# Mutating a nanobody against a bacterial TusA family sulfurtransferase

Target, a bacterial sulfurtransferase TusA family protein: MSELPDAHVEWDAGRLGCGEVLVMLRSRMRRLAGGQVLKVTVRDLGAPEEMPAWCRMTRRRLLRADHPDYWIEQRQEP

Starting nanobody binder, numbered sequentially along the chain: QVQLQESGGGLVQPGGSLRLSCAASGTTLRGSTVGWYRQAPGKERELVASILGYDDTEYAESVEGRFTISRDNVKNTLYLQMNSLKPEDTAMYYCRDFNRKSWGQGTQVTVSS

Predicted structure:
Amino acid sequence: MSELPDAHVEWDAGRLGCGEVLVMLRSRMRRLAGGQVLKVTVRDLGAPEEMPAWCRMTRRRLLRADHPDYWIEQRQEP
Amino acid sequence: QVQLQESGGGLVQPGGSLRLSCAASGTTLRGSTVGWYRQAPGKERELVASILGYDDTEYAESVEGRFTISRDNVKNTLYLQMNSLKPEDTAMYYCRDFNRKSWGQGTQVTVSS
Repeated sequence: MSELPDAHVEWDAGRLGCGEVLVMLRSRMRRLAGGQVLKVTVRDLGAPEEMPAWCRMTRRRLLRADHPDYWIEQRQEP
Repeated sequence: QVQLQESGGGLVQPGGSLRLSCAASGTTLRGSTVGWYRQAPGKERELVASILGYDDTEYAESVEGRFTISRDNVKNTLYLQMNSLKPEDTAMYYCRDFNRKSWGQGTQVTVSS
């Protein structure tokens, strides 16, 4: 049984849809150093498919997905 | 009601090019986060290109430099220009408006000699 990942930053996106969340998420992730973790809360019902897909495309590790919570590790290289 | 209609797929030889179109109705694509997914047989859908809001684009490494996503706000249409196609690009391609969460039926791209 694993523990929840430690997060360096937490962000509750409220009721924002994934379209708006991804715009803001790109900016917020760029402020993190490589290896730092953002916990974001995304309540949009599309998030279970769209959050992992975005993480894979952008090469950011999704450490845990437990809707509505997602722990995303910033990649080591810009 | 939001509808996304993909077109422009087909059979093409390796090294060829295709341009996919996604016409939207019931929503406007300007300012939305939009993208193209693809799904090959037996594989999960993968996001290969996106426009975040107005003009930030992102690409999967496997297609970067070969695919170009663009949007025509007058025609309310999303495009995917695919150059230097490879057999590995064979898949059903779907456009996606991340704000509306609907899927179209897709357009088949087959790259085969």

All structures and binding effects here are computed rather than measured, and could be mistaken.

## Trial 1: p.Leu52Asn

Under p.Leu52Asn, the interface with the target is predicted to become much weaker. The binder's Leu52, in CDR2, rests against target Arg26, while the mutant has no reliable modelled placement. Arginine has a long hydrocarbon stem, which a small polar amide probably covers less well than leucine does. The starting design remains the running best.

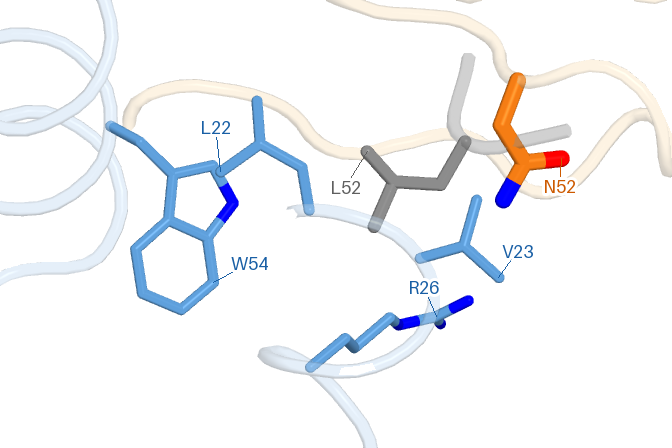
The p.Leu52Asn site with target Leu22, Val23, Arg26 and Trp54, showing the old side chain in gray, the new one in orange and target residues in blue. Each close-up shows one of several predicted models, with close polar atoms joined by dashes; the text goes by what most predictions agree on, which may be fewer bonds.

## Trial 2: p.Thr57Gln + p.Glu58Met

With p.Thr57Gln + p.Glu58Met, predicted binding weakens sharply. In CDR2, Thr57 only grazes target Arg26, but Glu58 lies against it, forms a salt bridge with it and hydrogen-bonds to target Trp54. Methionine cannot supply that charge pairing, a plausible cause, although the mutant's pose is uncertain and the mutations are not separated. Both are dropped.

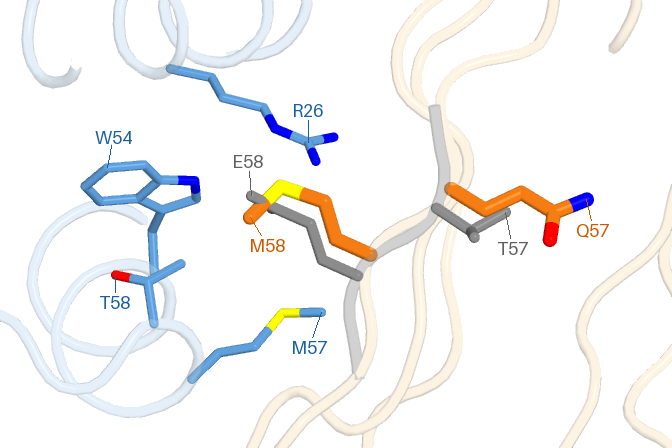
The p.Thr57Gln + p.Glu58Met sites with target Arg26, Trp54, Met57 and Thr58.

## Trial 3: p.Asn99Ile

For p.Asn99Ile, predicted binding is far lower. The binder's Asn99, in CDR3, hydrogen-bonds to target Glu20. No dependable pose emerges with isoleucine, whose branched, nonpolar side chain may fit this polar spot poorly. Asn99 stays.

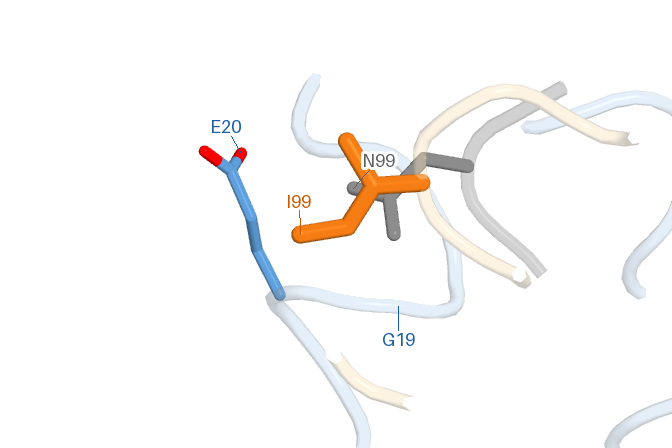
The p.Asn99Ile site with target Gly19 and Glu20.

## Trial 4: p.Asp55Ile + p.Glu58Leu + p.Lys101His

Upon p.Asp55Ile + p.Glu58Leu + p.Lys101His, the complex is predicted to form less readily. CDR2 position 55 has no lasting target contact either way. Leu58 lies against target Arg26 and Met57 but lacks glutamate's polar bonds. In CDR3, His101 trades the salt bridge to target Asp44 for contact with target Leu45 and a hydrogen bond to the backbone of Gly46.

The binder's Leu47 also leaves target Ala53, and Asn99 loses its hydrogen bond. The new contacts apparently fail to make up for the losses, and the set is discarded.

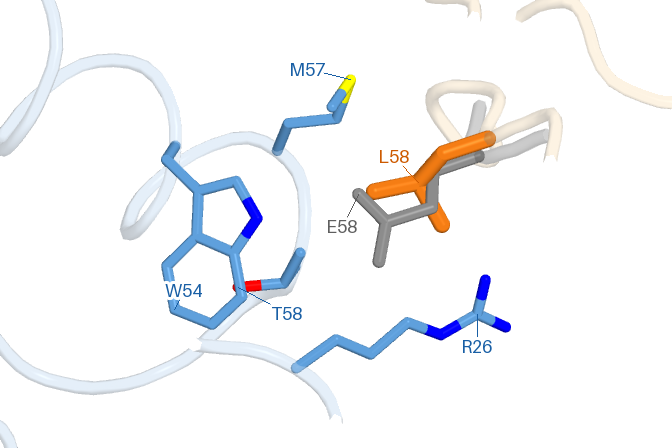
The p.Glu58Leu site with target Arg26, Trp54, Met57 and Thr58.

## Trial 5: p.Ser32Asn

The prediction for p.Ser32Asn is that the binder binds no differently. Neither residue at this CDR1 position holds a target contact. The binder's Asn99 loses its hydrogen bond to target Glu20, so that bond alone probably does not explain trial 3. Lys101 also stops pressing against target Asp44. The running best is unchanged.

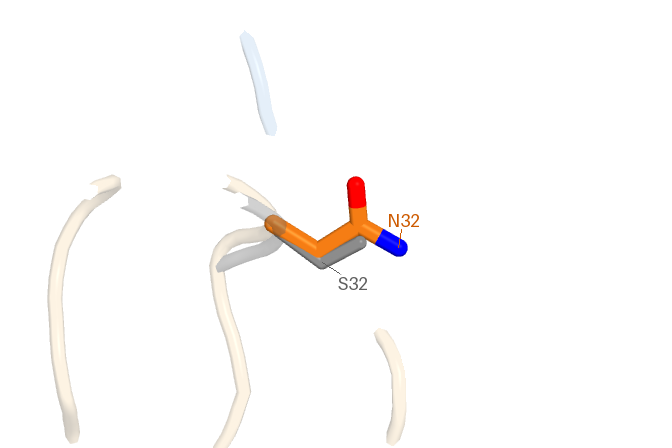
The p.Ser32Asn site, with no target residue close enough to draw.

## Trial 6: p.Ser50Thr + p.Tyr54Lys

If p.Ser50Thr + p.Tyr54Lys is made, the binder is expected to bind better. In CDR2, Ser50 only brushes target Met57, whereas threonine, with its extra methyl group, settles against it. Binder position 54 has no persistent contact before or after. The binder's Leu52 gains contact with target Leu22, while Asn99 loses its hydrogen bond.

Snugger hydrophobic packing is a reasonable explanation, though neither mutation is tested alone. This becomes the running best.

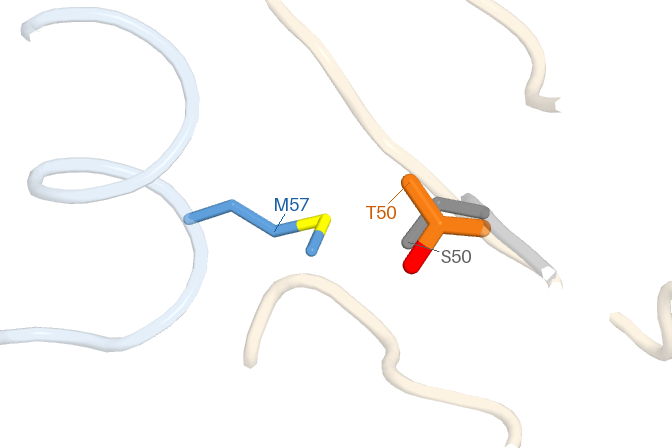
The p.Ser50Thr site with target Met57.

## Trial 7: p.Tyr59Gln + p.Arg96Glu + p.Phe98Tyr

Under p.Tyr59Gln + p.Arg96Glu + p.Phe98Tyr, the predicted interface becomes much weaker. Beforehand, Tyr59 in CDR2 skims target Met57. In CDR3, Arg96 forms a salt bridge with target Glu50, and Phe98 sits against target Leu22 and Glu50.

The mutant cannot be placed with confidence. Putting a negative charge opposite target Glu50 is the obvious suspect, but the other mutations may contribute. None is kept.

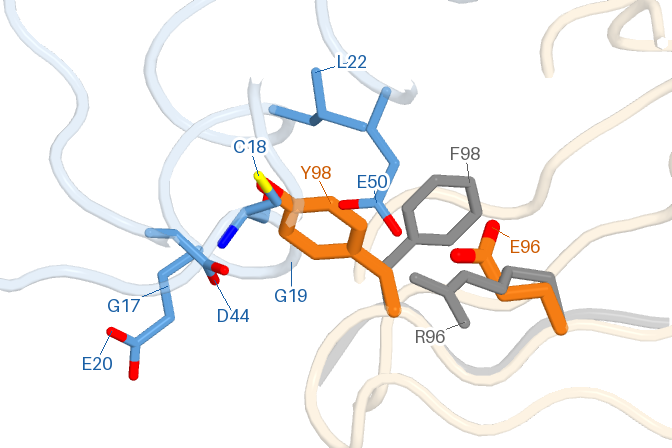
The p.Arg96Glu + p.Phe98Tyr sites, laid onto the earlier design's pose, with target residues including Leu22, Asp44 and Glu50.

## Trial 8: p.Asp56Ile

With p.Asp56Ile, predicted binding improves. In the running best, CDR2's Asp56 both touches target Arg26 and forms a salt bridge with it. Isoleucine keeps only the packing. Since the binder's Glu58 already pairs with that charge, covering the arginine's stem may be worth more than another acid, which is costly to strip of water. Ile56 joins the running best.

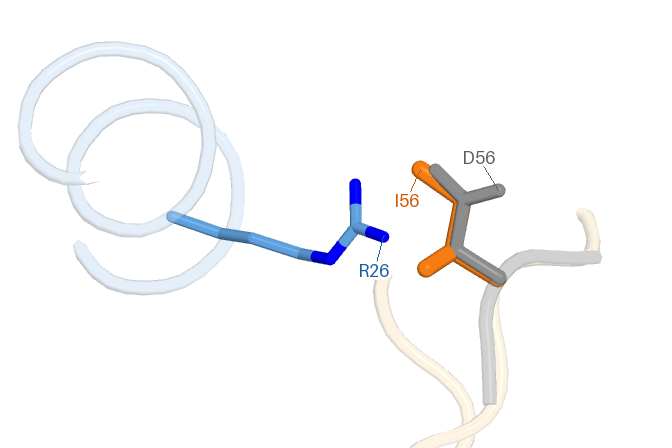
The p.Asp56Ile site with target Arg26.

## Trial 9: p.Gly53Ala + p.Arg96Gln + p.Lys101Arg

For p.Gly53Ala + p.Arg96Gln + p.Lys101Arg, computed binding is far lower. CDR2's Ala53 grazes target Val23, as glycine does. Arg101 keeps the salt bridge to target Asp44 and adds contact with target Leu45 and Gly46. Gln96, however, gives up the salt bridge to target Glu50, and binder Leu52 leaves target Leu22.

Losing the positive charge at 96 would fit trial 7, though the added methyl at 53 could also strain the loop. The set is dropped.

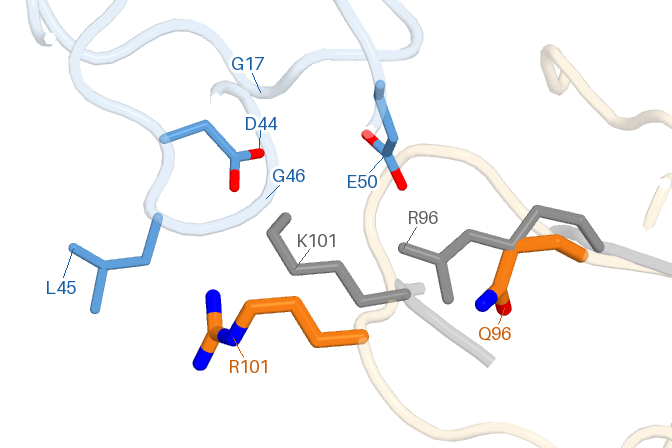
The p.Arg96Gln + p.Lys101Arg sites with target Gly17, Asp44, Leu45, Gly46 and Glu50.

## Trial 10: p.Arg30Ser + p.Asp55Leu

Upon p.Arg30Ser + p.Asp55Leu, the modelled complex forms less readily. Neither CDR1 position 30 nor CDR2 position 55 engages the target before or after, and binder Lys101 actually gains contact with target Gly46. The contacts do not explain the decline, and the pair is set aside.

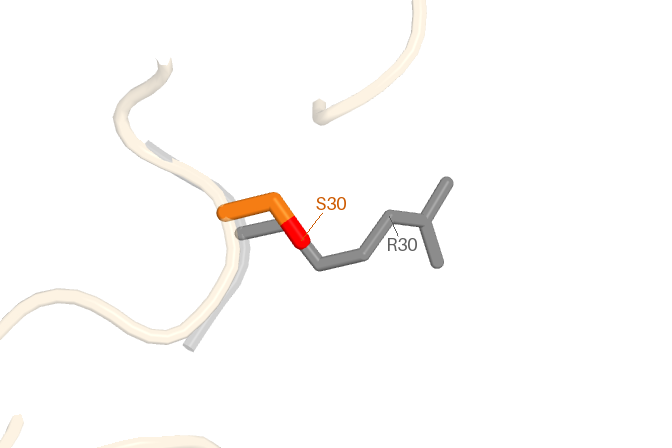
The p.Arg30Ser site, with no target residue within drawing range.

## Trial 11: p.Arg30Ser + p.Arg96Lys

As modelled, p.Arg30Ser + p.Arg96Lys leaves the binder binding about as well as before. Position 30 still has no regular target contact, and Lys96 preserves the salt bridge to target Glu50. Either positive side chain seems to serve. The running best stands.

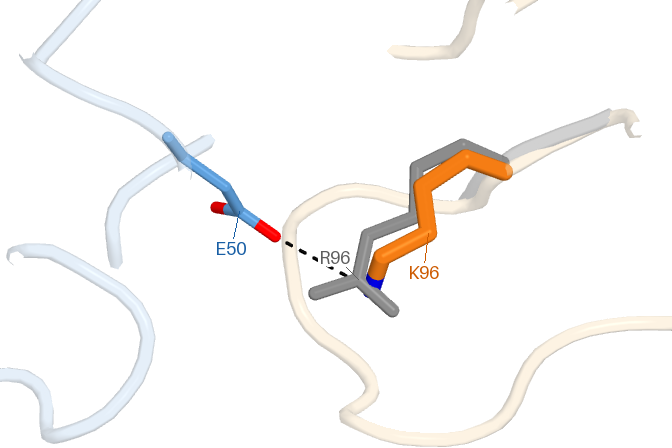
The p.Arg96Lys site with target Glu50.

## Trial 12: p.Lys101His

If p.Lys101His is made, the binder is predicted to bind about equally well. A hydrogen bond replaces the salt bridge to target Asp44. Binder Leu52 loses contact with target Leu22, and binder Glu58 no longer presses on target Arg26. A polar partner seems sufficient for Asp44, which makes His101 a less likely culprit in trial 4. Lys101 stays.

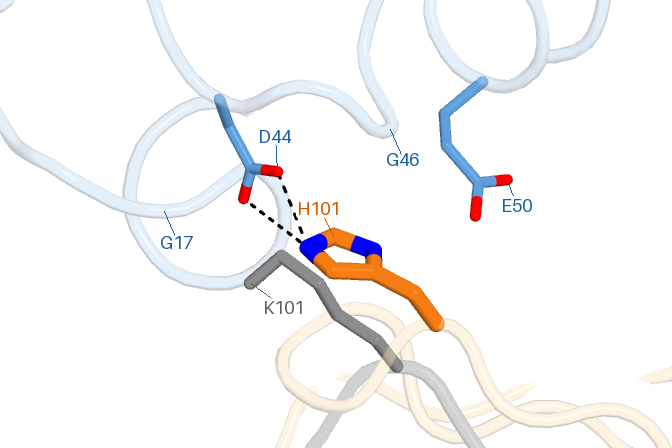
The p.Lys101His site with target Gly17, Asp44, Gly46 and Glu50.

## Trial 13: p.Arg96Lys

Under p.Arg96Lys alone, the predicted interface is neither stronger nor weaker. Lysine pairs with target Glu50 just as arginine does, suggesting that the charge matters more than the group carrying it. The mutation is not adopted here.

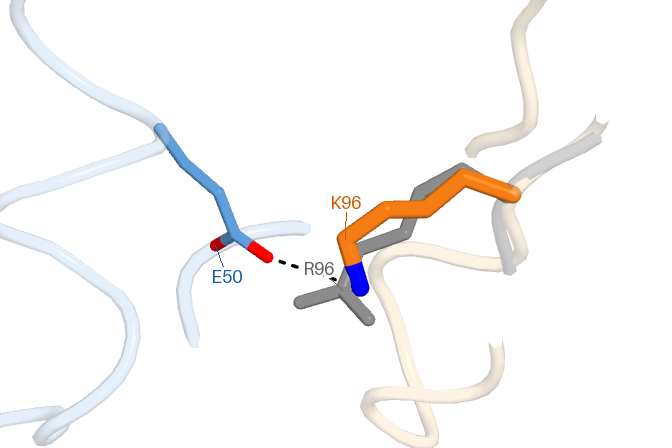
The p.Arg96Lys site beside target Glu50.

## Trial 14: p.Arg30Ser

With p.Arg30Ser alone, predicted binding holds steady, consistent with neither side chain keeping a target contact. The decline in trial 10 therefore seems to need Leu55, alone or together with Ser30. The running best keeps Arg30.

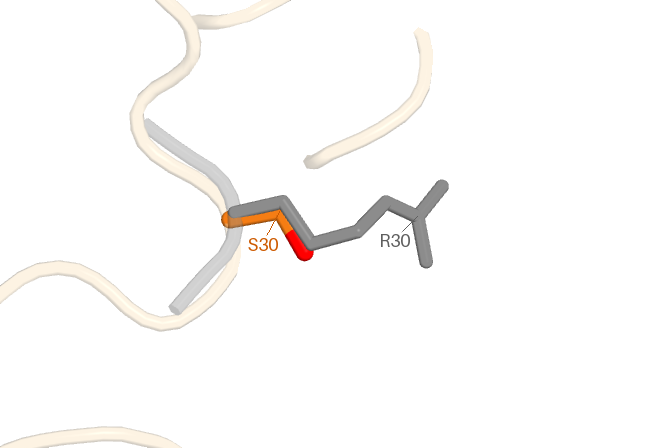
The p.Arg30Ser site, too far from the target for any of its residues to be drawn.

## Trial 15: p.Thr33Tyr + p.Glu58Ile

For p.Thr33Tyr + p.Glu58Ile, expected binding is much lower. CDR1's Thr33 sits against target Gly19 and hydrogen-bonds to its backbone. Tyrosine spreads across target Gly19, Glu20 and Val23 but loses that bond. Ile58 touches target Arg26 and Met57, without glutamate's salt bridge or its hydrogen bond to target Trp54.

Elsewhere, binder Leu52 shifts from target Arg26 to Val23, binder Tyr37 hydrogen-bonds to target Glu50, and binder Lys101 reaches target Gly46. The added contacts seem a poor trade for well-placed polar bonds, though either mutation could be responsible. Both are dropped.

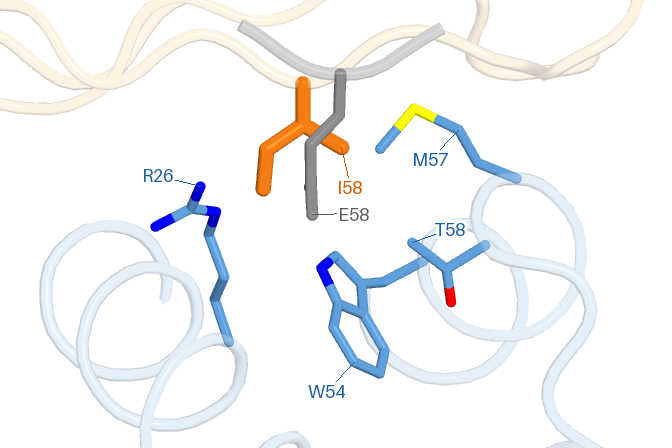
The p.Glu58Ile site with target Arg26, Trp54, Met57 and Thr58.

## Trial 16: p.Leu29Ile + p.Tyr59Leu + p.Arg96Lys

Upon p.Leu29Ile + p.Tyr59Leu + p.Arg96Lys, the complex is predicted to form more readily. CDR1 position 29 has no stable target contact either way, and Leu59 skims target Met57 as tyrosine does. Lys96 now lies against target Glu50 and forms salt bridges with both Glu49 and Glu50. The binder's framework Tyr37 touches and hydrogen-bonds to target Glu49, while Lys101 adds a salt bridge to target Glu50.

Fuller engagement of this acidic patch may explain the gain. Lys96 alone is neutral, so one or both of its companions appear to be needed. All three enter the running best.

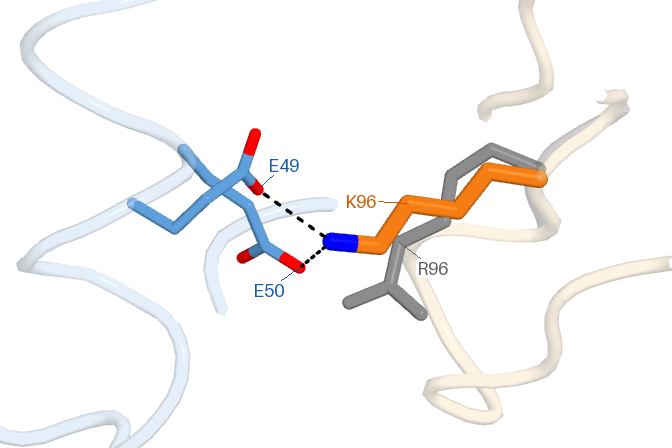
The p.Arg96Lys site with target Glu49 and Glu50.

## Trial 17: p.Val34Leu + p.Lys54Gly + p.Asp55Leu

In the prediction, p.Val34Leu + p.Lys54Gly + p.Asp55Leu makes no real difference to binding. None of these CDR1 and CDR2 positions holds a target contact before or after. Binder Leu52 picks up target Val23 and binder Lys101 settles against target Glu50, without evident benefit. Leu55 is tolerated in this setting, but the set is not kept.

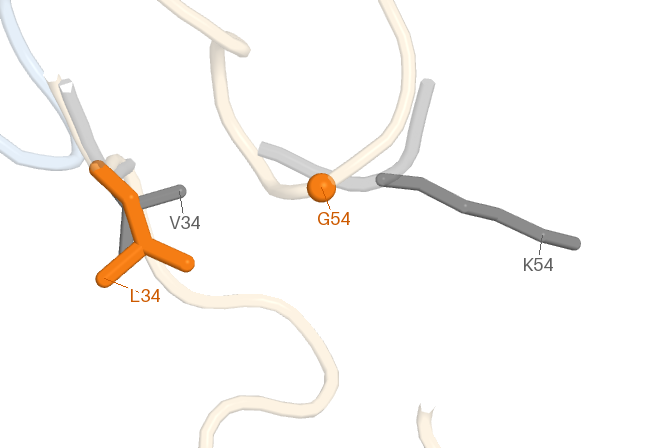
The p.Val34Leu + p.Lys54Gly sites, with no target residue near enough to draw.

## Trial 18: p.Arg30Ser + p.Asp55Leu

If p.Arg30Ser + p.Asp55Leu is made on the current running best, the binder is predicted to bind far worse. Both positions again lack lasting target contacts, and the only change is that binder Glu58 gains contact with target Met57. The contacts offer no explanation, though an indirect effect on loop shape is possible. The pair is discarded.

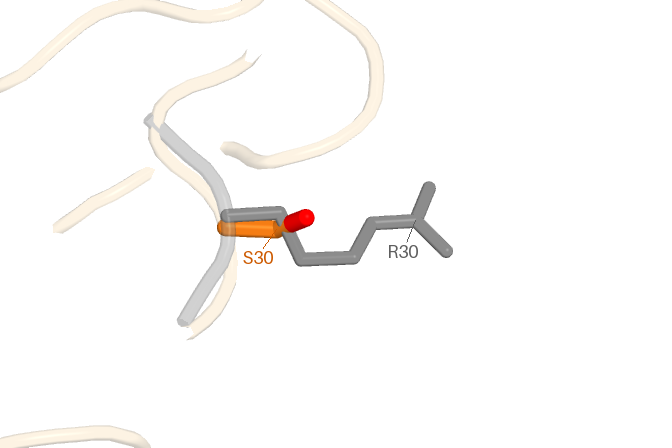
The p.Arg30Ser site, with no target residue close enough to show.

## Trial 19: p.Arg30Ser + p.Asp55Leu + p.Arg100Asn

Under p.Arg30Ser + p.Asp55Leu + p.Arg100Asn, the predicted interface becomes weaker. Like the other two sites, CDR3 position 100 has no sustained target contact with either residue. The decline is milder than in trial 18, but again the contacts do not account for it. The running best is unchanged.

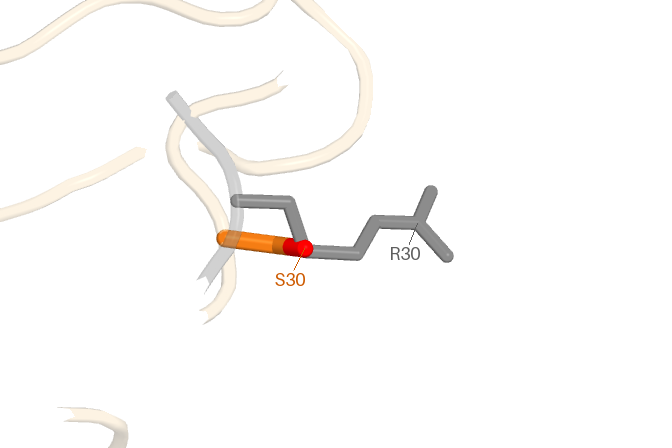
The p.Arg30Ser site, without any target residue in drawing range.

## The final design and what the target wants

The overall best comes from trial 16 and carries p.Leu29Ile + p.Ser50Thr + p.Tyr54Lys + p.Asp56Ile + p.Tyr59Leu + p.Arg96Lys. It is predicted to bind far better than the start, with a confidently modelled interface.

Final sequence: QVQLQESGGGLVQPGGSLRLSCAASGTTIRGSTVGWYRQAPGKERELVATILGKDITELAESVEGRFTISRDNVKNTLYLQMNSLKPEDTAMYYCKDFNRKSWGQGTQVTVSS

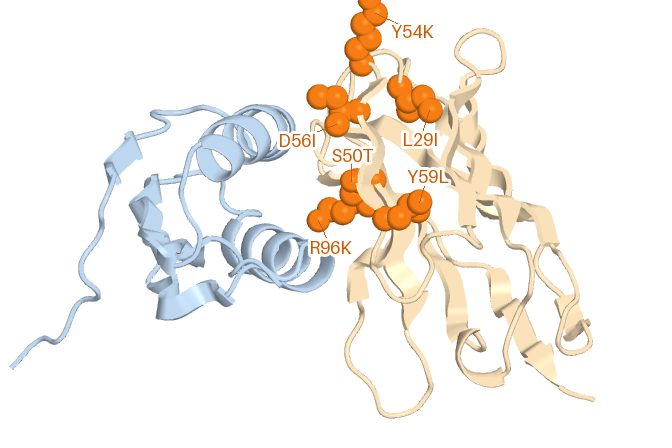
The whole final complex, with the target in pale blue, the binder in pale orange and side chains that differ from the start as orange spheres.

Around target Arg26, the predictions favor nonpolar side chains at binder positions 52 and 56, plus Glu58 to pair with the charge and hydrogen-bond to target Trp54. Facing the target's acidic Asp44, Glu49 and Glu50, they favor a positive residue at binder 96 and lysine or histidine at 101, supported by Tyr37.

The binder's Leu47 and Thr50 cover target Met57, and its Leu52 and Phe98 cover target Leu22. Small polar residues, Thr33 and Asn99, sit against target Gly19. Binder Glu61 pairs with target Arg59, although it is never varied.

The predictions argue against Asn52 and Ile99 in the binder. Less directly, since these changes only appear in combinations, they disfavor nonpolar replacements for Glu58, loss of the positive charge at 96, and Ser30 together with Leu55. Extra contacts alone do not reliably improve predicted binding, especially when they displace a well-matched polar bond.